# Designing a minibinder against Fokinia IscR

The target is the HTH-type transcriptional regulator IscR from Fokinia.

Target sequence: MFITTRTQYAVIALLELQNNEGRYITLSSIANKHSIELSYLEVICAKLRRNGILKAAKGPGGGYSLVKPANQISLLSVLTAAGEKIKLTRCKGKHGCMKNNQKCETHELWTSMERHIKDYLHSINLPSLKSGSGCNFMRRIISQYSNDIP

Starting binder: SLEEIFRQLRNSKKFPIDELAEAVFILWMIGEDQGKGKEYYRIIRENLPEEYFKAFEKLVKEFENN

Predicted complex (target, then binder):
Amino acid sequence: MFITTRTQYAVIALLELQNNEGRYITLSSIANKHSIELSYLEVICAKLRRNGILKAAKGPGGGYSLVKPANQISLLSVLTAAGEKIKLTRCKGKHGCMKNNQKCETHELWTSMERHIKDYLHSINLPSLKSGSGCNFMRRIISQYSNDIP
Amino acid sequence: SLEEIFRQLRNSKKFPIDELAEAVFILWMIGEDQGKGKEYYRIIRENLPEEYFKAFEKLVKEFENN
């Protein structure tokens, strides 16, 4: 399954920040609330900051906040910023996915499935992952690996 | 499109069963989220070779039991 613990914690943190839009929230408060290891959450959020999803403020009253409105943050962008790879093909080169650099018979199939999955993830924004949003598939996946979803 | 994906699938009889079943399972879950789960399941059943469909069906059962 392509959704990892890293993805789950990234989504949980972003949903907490969405609920506190316009404020800086400390990672320790999120970690305590959701029983997430602080050091793991720090790594994830630092990566999200470096990739343009989060901004940080130092000092008293500091923490993390969303760079832009939550409805402009797609699930695809979150997964990409967290370092997830959504690849069904083993091909990484420009010349093909076979040992002799030729396309395999199924290359087009894998590419088409991968694009379909990415298009779906692009269509899901952060608010869609809250209760009652109608994005039940992703909520079920996330809830499988987490006790709480904000 | 989904129909295009499954047309290509019927011509691919030497695929690793577990890898294809998992990919098709992910497509089915997307369909579930879009309210098209029954339609996707029917298309998958009609286009997957029997041994691949059995592997896919096992994944669906495991997911629904969790």

All structures and binding effects described here are computed estimates, and confirming them would take experiments.

## Helix 4 and the middle of helix 2

Round 1 makes the replacement L59K in binder helix 4, where L59 has no steady contact with the target. The result is a predicted gain, and this design becomes the template, the best so far, on which further replacements are made. K59 has no steady target contact either, and binder Q8 loses its packing and backbone hydrogen bond with target L109. Lysine may suit a solvent-facing site better than leucine, but the contacts do not explain the gain.

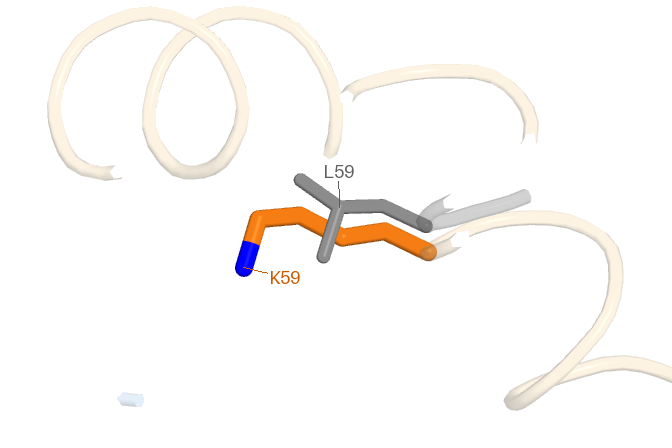
L59K, with the old side chain in gray and the new one in orange; target residues, blue in the close-ups, are too distant to appear here. These views use one predicted model apiece and draw its polar contacts as dashes; the text goes by what most predictions agree on, which may be fewer bonds.

Round 2 combines F25L, L27W and E32D in helix 2. On the target, F25 touches M1, L27 rests against M113, H116 and I117, and E32 lies against F137. A large predicted loss follows. The variant has no reliable placement on the target, so its contacts cannot be read. Tryptophan may be too bulky for the leucine's site, though the three effects cannot be separated.

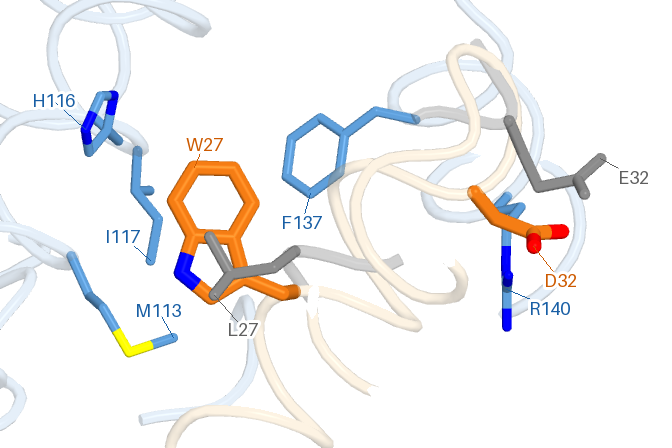
L27W and E32D near target M113, H116, I117, F137 and R140.

Round 3 tries L27F alone, replacing the leucine that meets target M113, H116 and I117. This also brings a large predicted loss. F27 keeps M113 and H116 but no longer reaches I117, while binder Q8 regains contact with target L109. Both side chains are hydrophobic, so shape is the likely issue: a rigid, flat ring seems to fit this helical surface less well than a compact, branched chain.

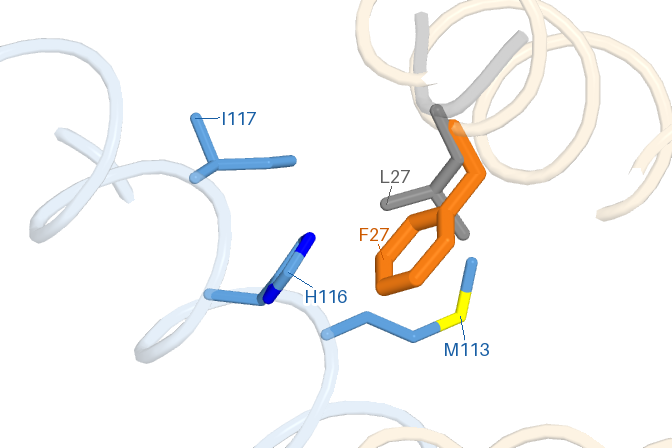
L27F beside target M113, H116 and I117.

## Helix 2 around target Y120

In round 4, I30L replaces an isoleucine that sits against target I117 and Y120. The outcome is a predicted loss. L30 touches the same residues, but the backbone of binder F63 loses a hydrogen bond to target R140. Moving the side chain's branch point may subtly alter how the binder sits, although the local contacts give no clear reason.

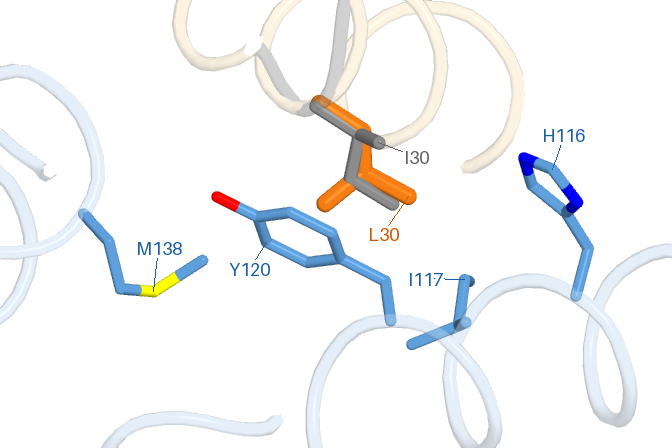
I30L among target H116, I117, Y120 and M138.

Round 5 makes D33T. Binder D33 hydrogen-bonds to target Y120 and to the backbone of N136, and also lies against Y120 and C135. The predicted loss is large, and no dependable bound arrangement emerges. Aspartate's carboxylate can accept hydrogen bonds from a tyrosine hydroxyl and a backbone amide at once. Threonine's lone hydroxyl probably cannot bridge the target's helix and loop in that way.

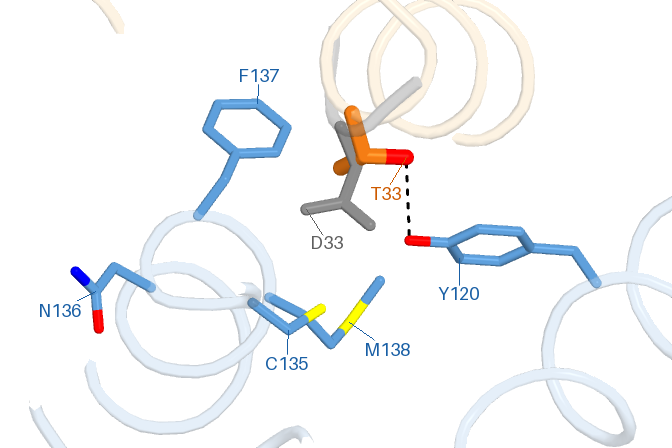
D33T with target Y120 and the stretch from C135 to M138.

Round 6 moves one position along to Q34L, where the glutamine only grazes target Y120. It gives a predicted loss. L34 does settle against Y120, and binder D33 adds a contact with target F137, so more contact is not necessarily better. This edge position may be exposed enough to prefer a polar side chain.

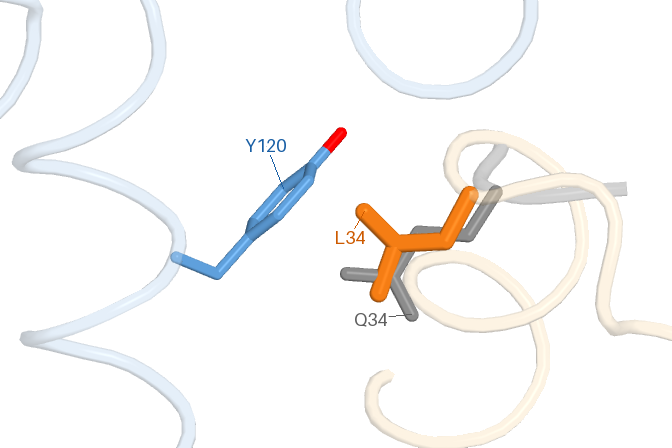
Q34L next to target Y120.

## The binder loop, helix 1 and the F137 edge

Round 7 introduces F15M in the loop before helix 2, with E19Y and L20Y in that helix. F15 contacts target T106, L109 and W110, while E19 brushes W110 and L20 rests on it. Together the replacements produce a large predicted loss. M15 keeps T106 and W110 but loses L109. Y19 lies against W110, Y20 only skims T106, L109 and W110, and binder F63 loses its backbone hydrogen bond to target R140. Two added rings may crowd the area around W110, but no single replacement is isolated.

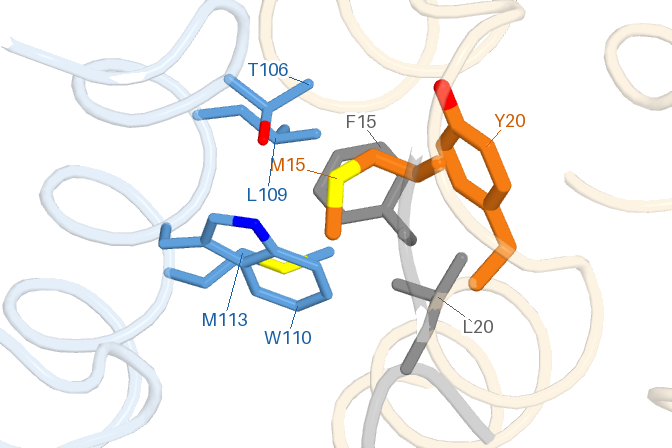
F15M and L20Y near target T106, L109, W110 and M113.

Round 8 combines I5L in helix 1, I17P in helix 2 and K59L in helix 4. I5 touches target S112 and M113, whereas I17 and K59 make no steady target contact. Predicted binding is essentially unchanged, so the template stays. L5 extends its contacts to target L109 and H116, and P17 and L59 remain off the interface. Binder E22 picks up target M1, while binder L27 loses H116. Since K59L undoes an earlier gain, opposing effects may be cancelling.

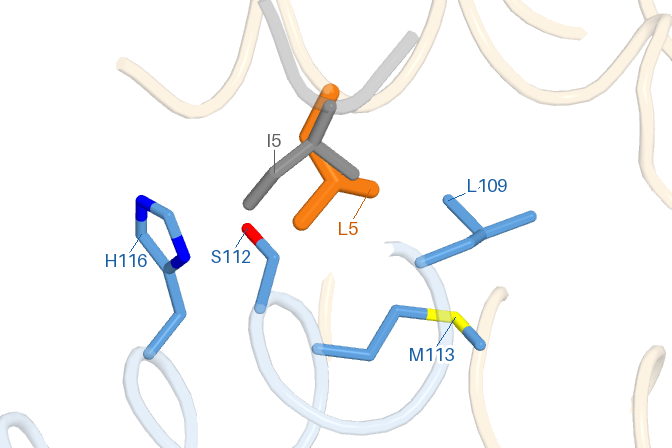
I5L against target L109, S112, M113 and H116.

Round 9 tests E32Y, at a helix 2 glutamate that leans on target F137. A large predicted loss results. Y32 still touches F137, but its neighbour D33 loses contact with target C135 and the hydrogen bond to the N136 backbone. The larger ring may displace this target loop from D33, at a cost that aromatic packing does not repay.

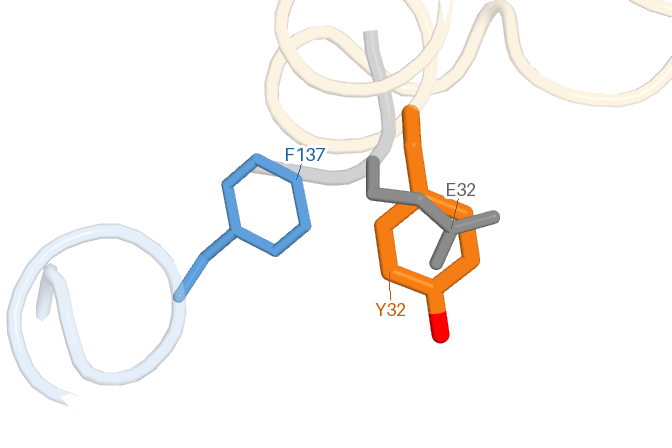
E32Y beside target F137.

## The W110 patch and position 30

Round 10 takes F15M by itself, replacing the loop phenylalanine that covers target T106, L109 and W110. The design shows a predicted gain and becomes the template. M15 retains all these partners, and binder E22 gains contact with target M1. Flexible methionine may adapt to the patch more easily than phenylalanine. This also suggests that the loss in round 7 came from the tyrosines, or from their combination with M15.

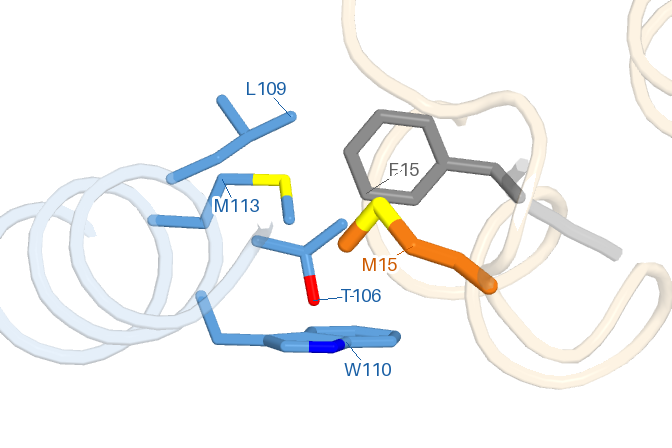
F15M with target T106, L109, W110 and M113.

Round 11 brings together M15Y, E22S and I30D. On the target, M15 touches T106, L109 and W110, E22 touches M1, and I30 now touches just Y120. The combination is a predicted gain, and all three replacements pass into the template.

Y15 keeps W110 but trades T106 and L109 for target L88 and R90, forming a hydrogen bond to the L88 backbone. S22 and D30 keep their predecessors' partners. Binder L9, I26 and M29 gain contacts with target M113, Y120 and M138, respectively, while binder K14 loses its packing and salt bridge with target E105. Tyrosine's hydroxyl offers an anchor that neither phenylalanine nor methionine can supply, which may help, but the gain belongs to the set as a whole.

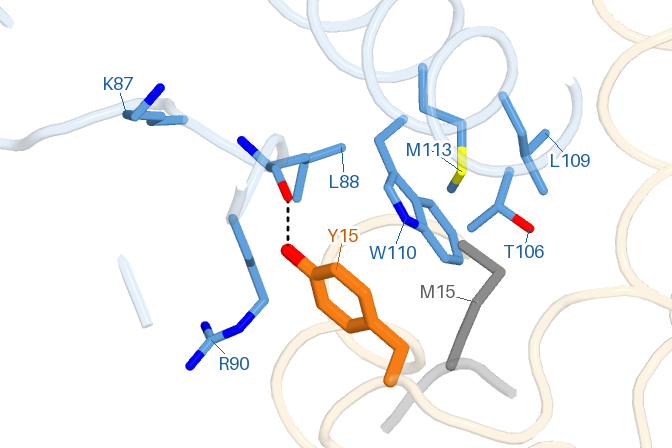
M15Y among target K87, L88, R90, T106, L109, W110 and M113.

Round 12 makes P16K, L20V and D30G. Loop residue P16 lies against target R90, L20 against target W110 and M113, and D30 against target Y120. The outcome is a large predicted loss, with no trustworthy model of the complex. Lysine could repel R90, valine shortens a hydrophobic contact, and glycine can weaken a helix. Any of these could contribute.

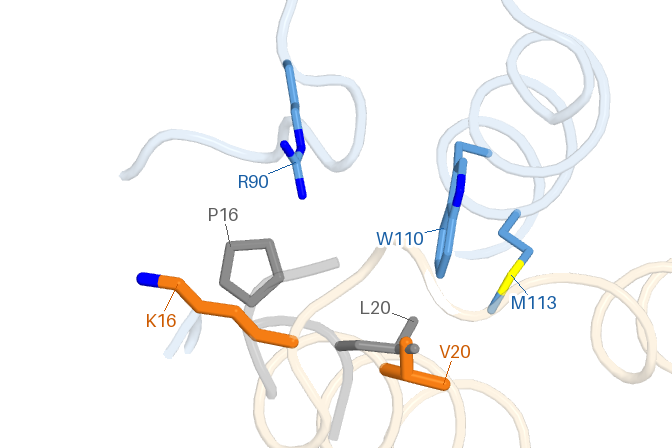
L20V and P16K near target R90, W110 and M113.

Round 13 applies D30I alone, returning to isoleucine where the aspartate meets target Y120. The reversal causes a large predicted loss. I30 touches both I117 and Y120, and binder Q8 recovers its hydrogen bond to the target L109 backbone. However, binder Y15 loses its packing and hydrogen bond with target L88, and binder L9 loses target M113.

Aspartate is therefore favored over isoleucine in this template, despite touching less of the target. Position 30 may influence how the whole binder is seated, with aspartate allowing the distant Y15 to reach L88.

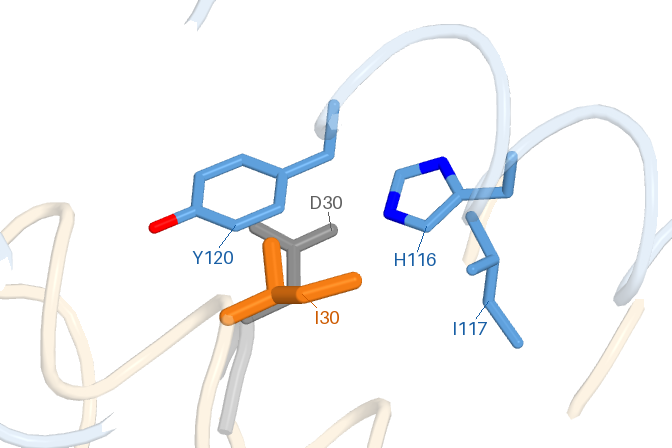
D30I beside target H116, I117 and Y120.

## The packing faces of helices 1 and 2

Round 14 combines S1I at the binder's N-terminus, L27P and K59R. S1 lightly brushes target H116, L27 contacts target M113, H116 and I117, and K59 has no steady partner on the target. A large predicted loss comes with an uncertain placement of the binder. Proline is the likeliest cause, since it breaks backbone hydrogen bonding in the middle of helix 2, although it is not tested alone.

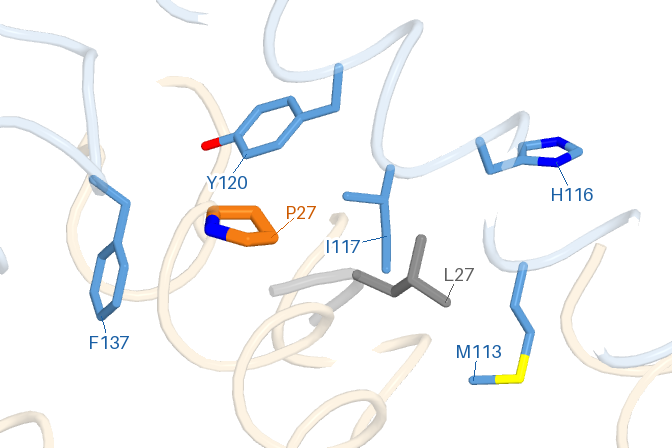
L27P, with the variant overlaid on the template's pose, near target M113, H116, I117, Y120 and F137.

Round 15 makes E19D, L27M and M29G in helix 2. E19 forms a salt bridge with target R90, L27 meets target M113, H116 and I117, and M29 nestles among target Y120, F137, M138 and I141. Here too the predicted loss is large, and the binder finds no convincing position. Glycine removes M29's hydrophobic side chain, aspartate may fall short of R90, and methionine changes the shape at 27. Their separate shares are unknown.

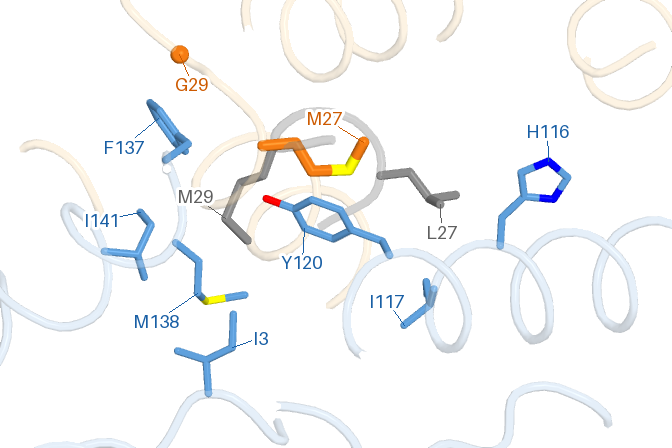
L27M and M29G, with the variant overlaid on the template's pose, near target I3, H116, I117, Y120, F137, M138 and I141.

Round 16 combines L9H in helix 1 with D30S and D33G. L9 touches target M113 and D30 touches target Y120. D33 lies against target Y120 and F137, hydrogen-bonding to the former and to the backbone of the latter. The result is a large predicted loss.

The binder shifts on the target. H9 moves to T106 and L109 and hydrogen-bonds to the E105 backbone, S30 stays on Y120, and G33 hardly reaches it. Binder I5 trades target M113 and H116 for L109, binder F6 picks up L109 and M113, and Y15 loses its hydrogen bond to L88. The new helix 1 contacts probably cannot make up for the lost anchors at 15 and 33.

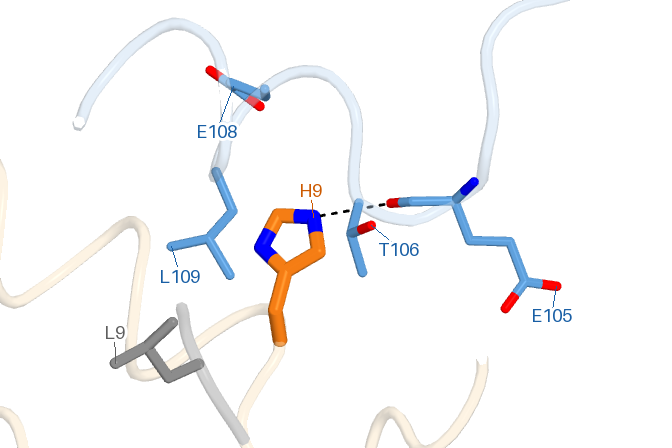
L9H, with the old binder overlaid on the new pose, near target E105, T106, E108 and L109.

## What the target wants from a binder

The best design is the template from round 11, which differs from the start by F15Y, E22S, I30D and L59K. It represents a large predicted gain overall, and its interface is modelled with confidence.

Final binder: SLEEIFRQLRNSKKYPIDELASAVFILWMDGEDQGKGKEYYRIIRENLPEEYFKAFEKKVKEFENN

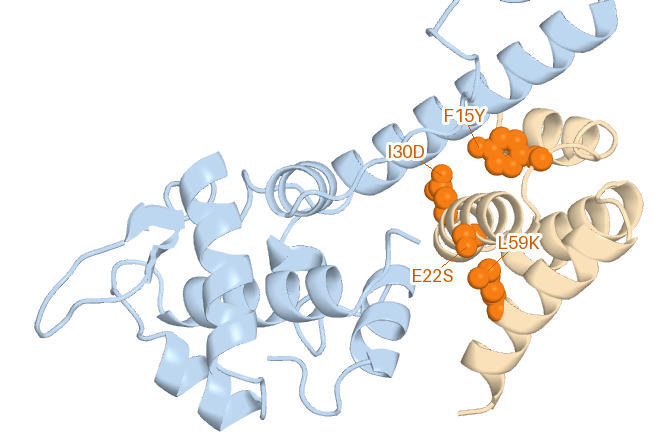
The whole final complex, with the target in pale blue, the binder in pale orange and the side chains that differ from the start as orange spheres.

The predictions favor a helix that lays hydrophobic side chains along the target and has polar anchors near both ends. Binder L20 covers target W110 and M113, I26 reaches F2, I3, I117 and Y120, and L27 fits against M113, H116 and I117. Binder M29 and F63 cover the region around target F137 and I141, while I5 and L9 support the M113 side. Among these, the evidence is most direct for leucine at 27, where phenylalanine alone gives a large predicted loss.

At one end, the favored design has Y15 hydrogen-bonded to the target L88 backbone and E19 paired with target R90. At the other, the predictions favor aspartate at both 30 and 33 beside target Y120, with D33 also bonding to the backbone of the nearby target loop. They prefer E32 to tyrosine, Q34 to leucine and, away from the interface, K59 to leucine.

The predictions argue against added bulk at 27 or 32, removing the carboxylate at 33, and hydrophobic replacements at 30 or 34. Proline or glycine within the contacting stretch of helix 2 also looks unfavorable, though these appear only in combinations. Extra contact is a poor guide by itself, as several variants touch more of the target locally and still show a predicted loss.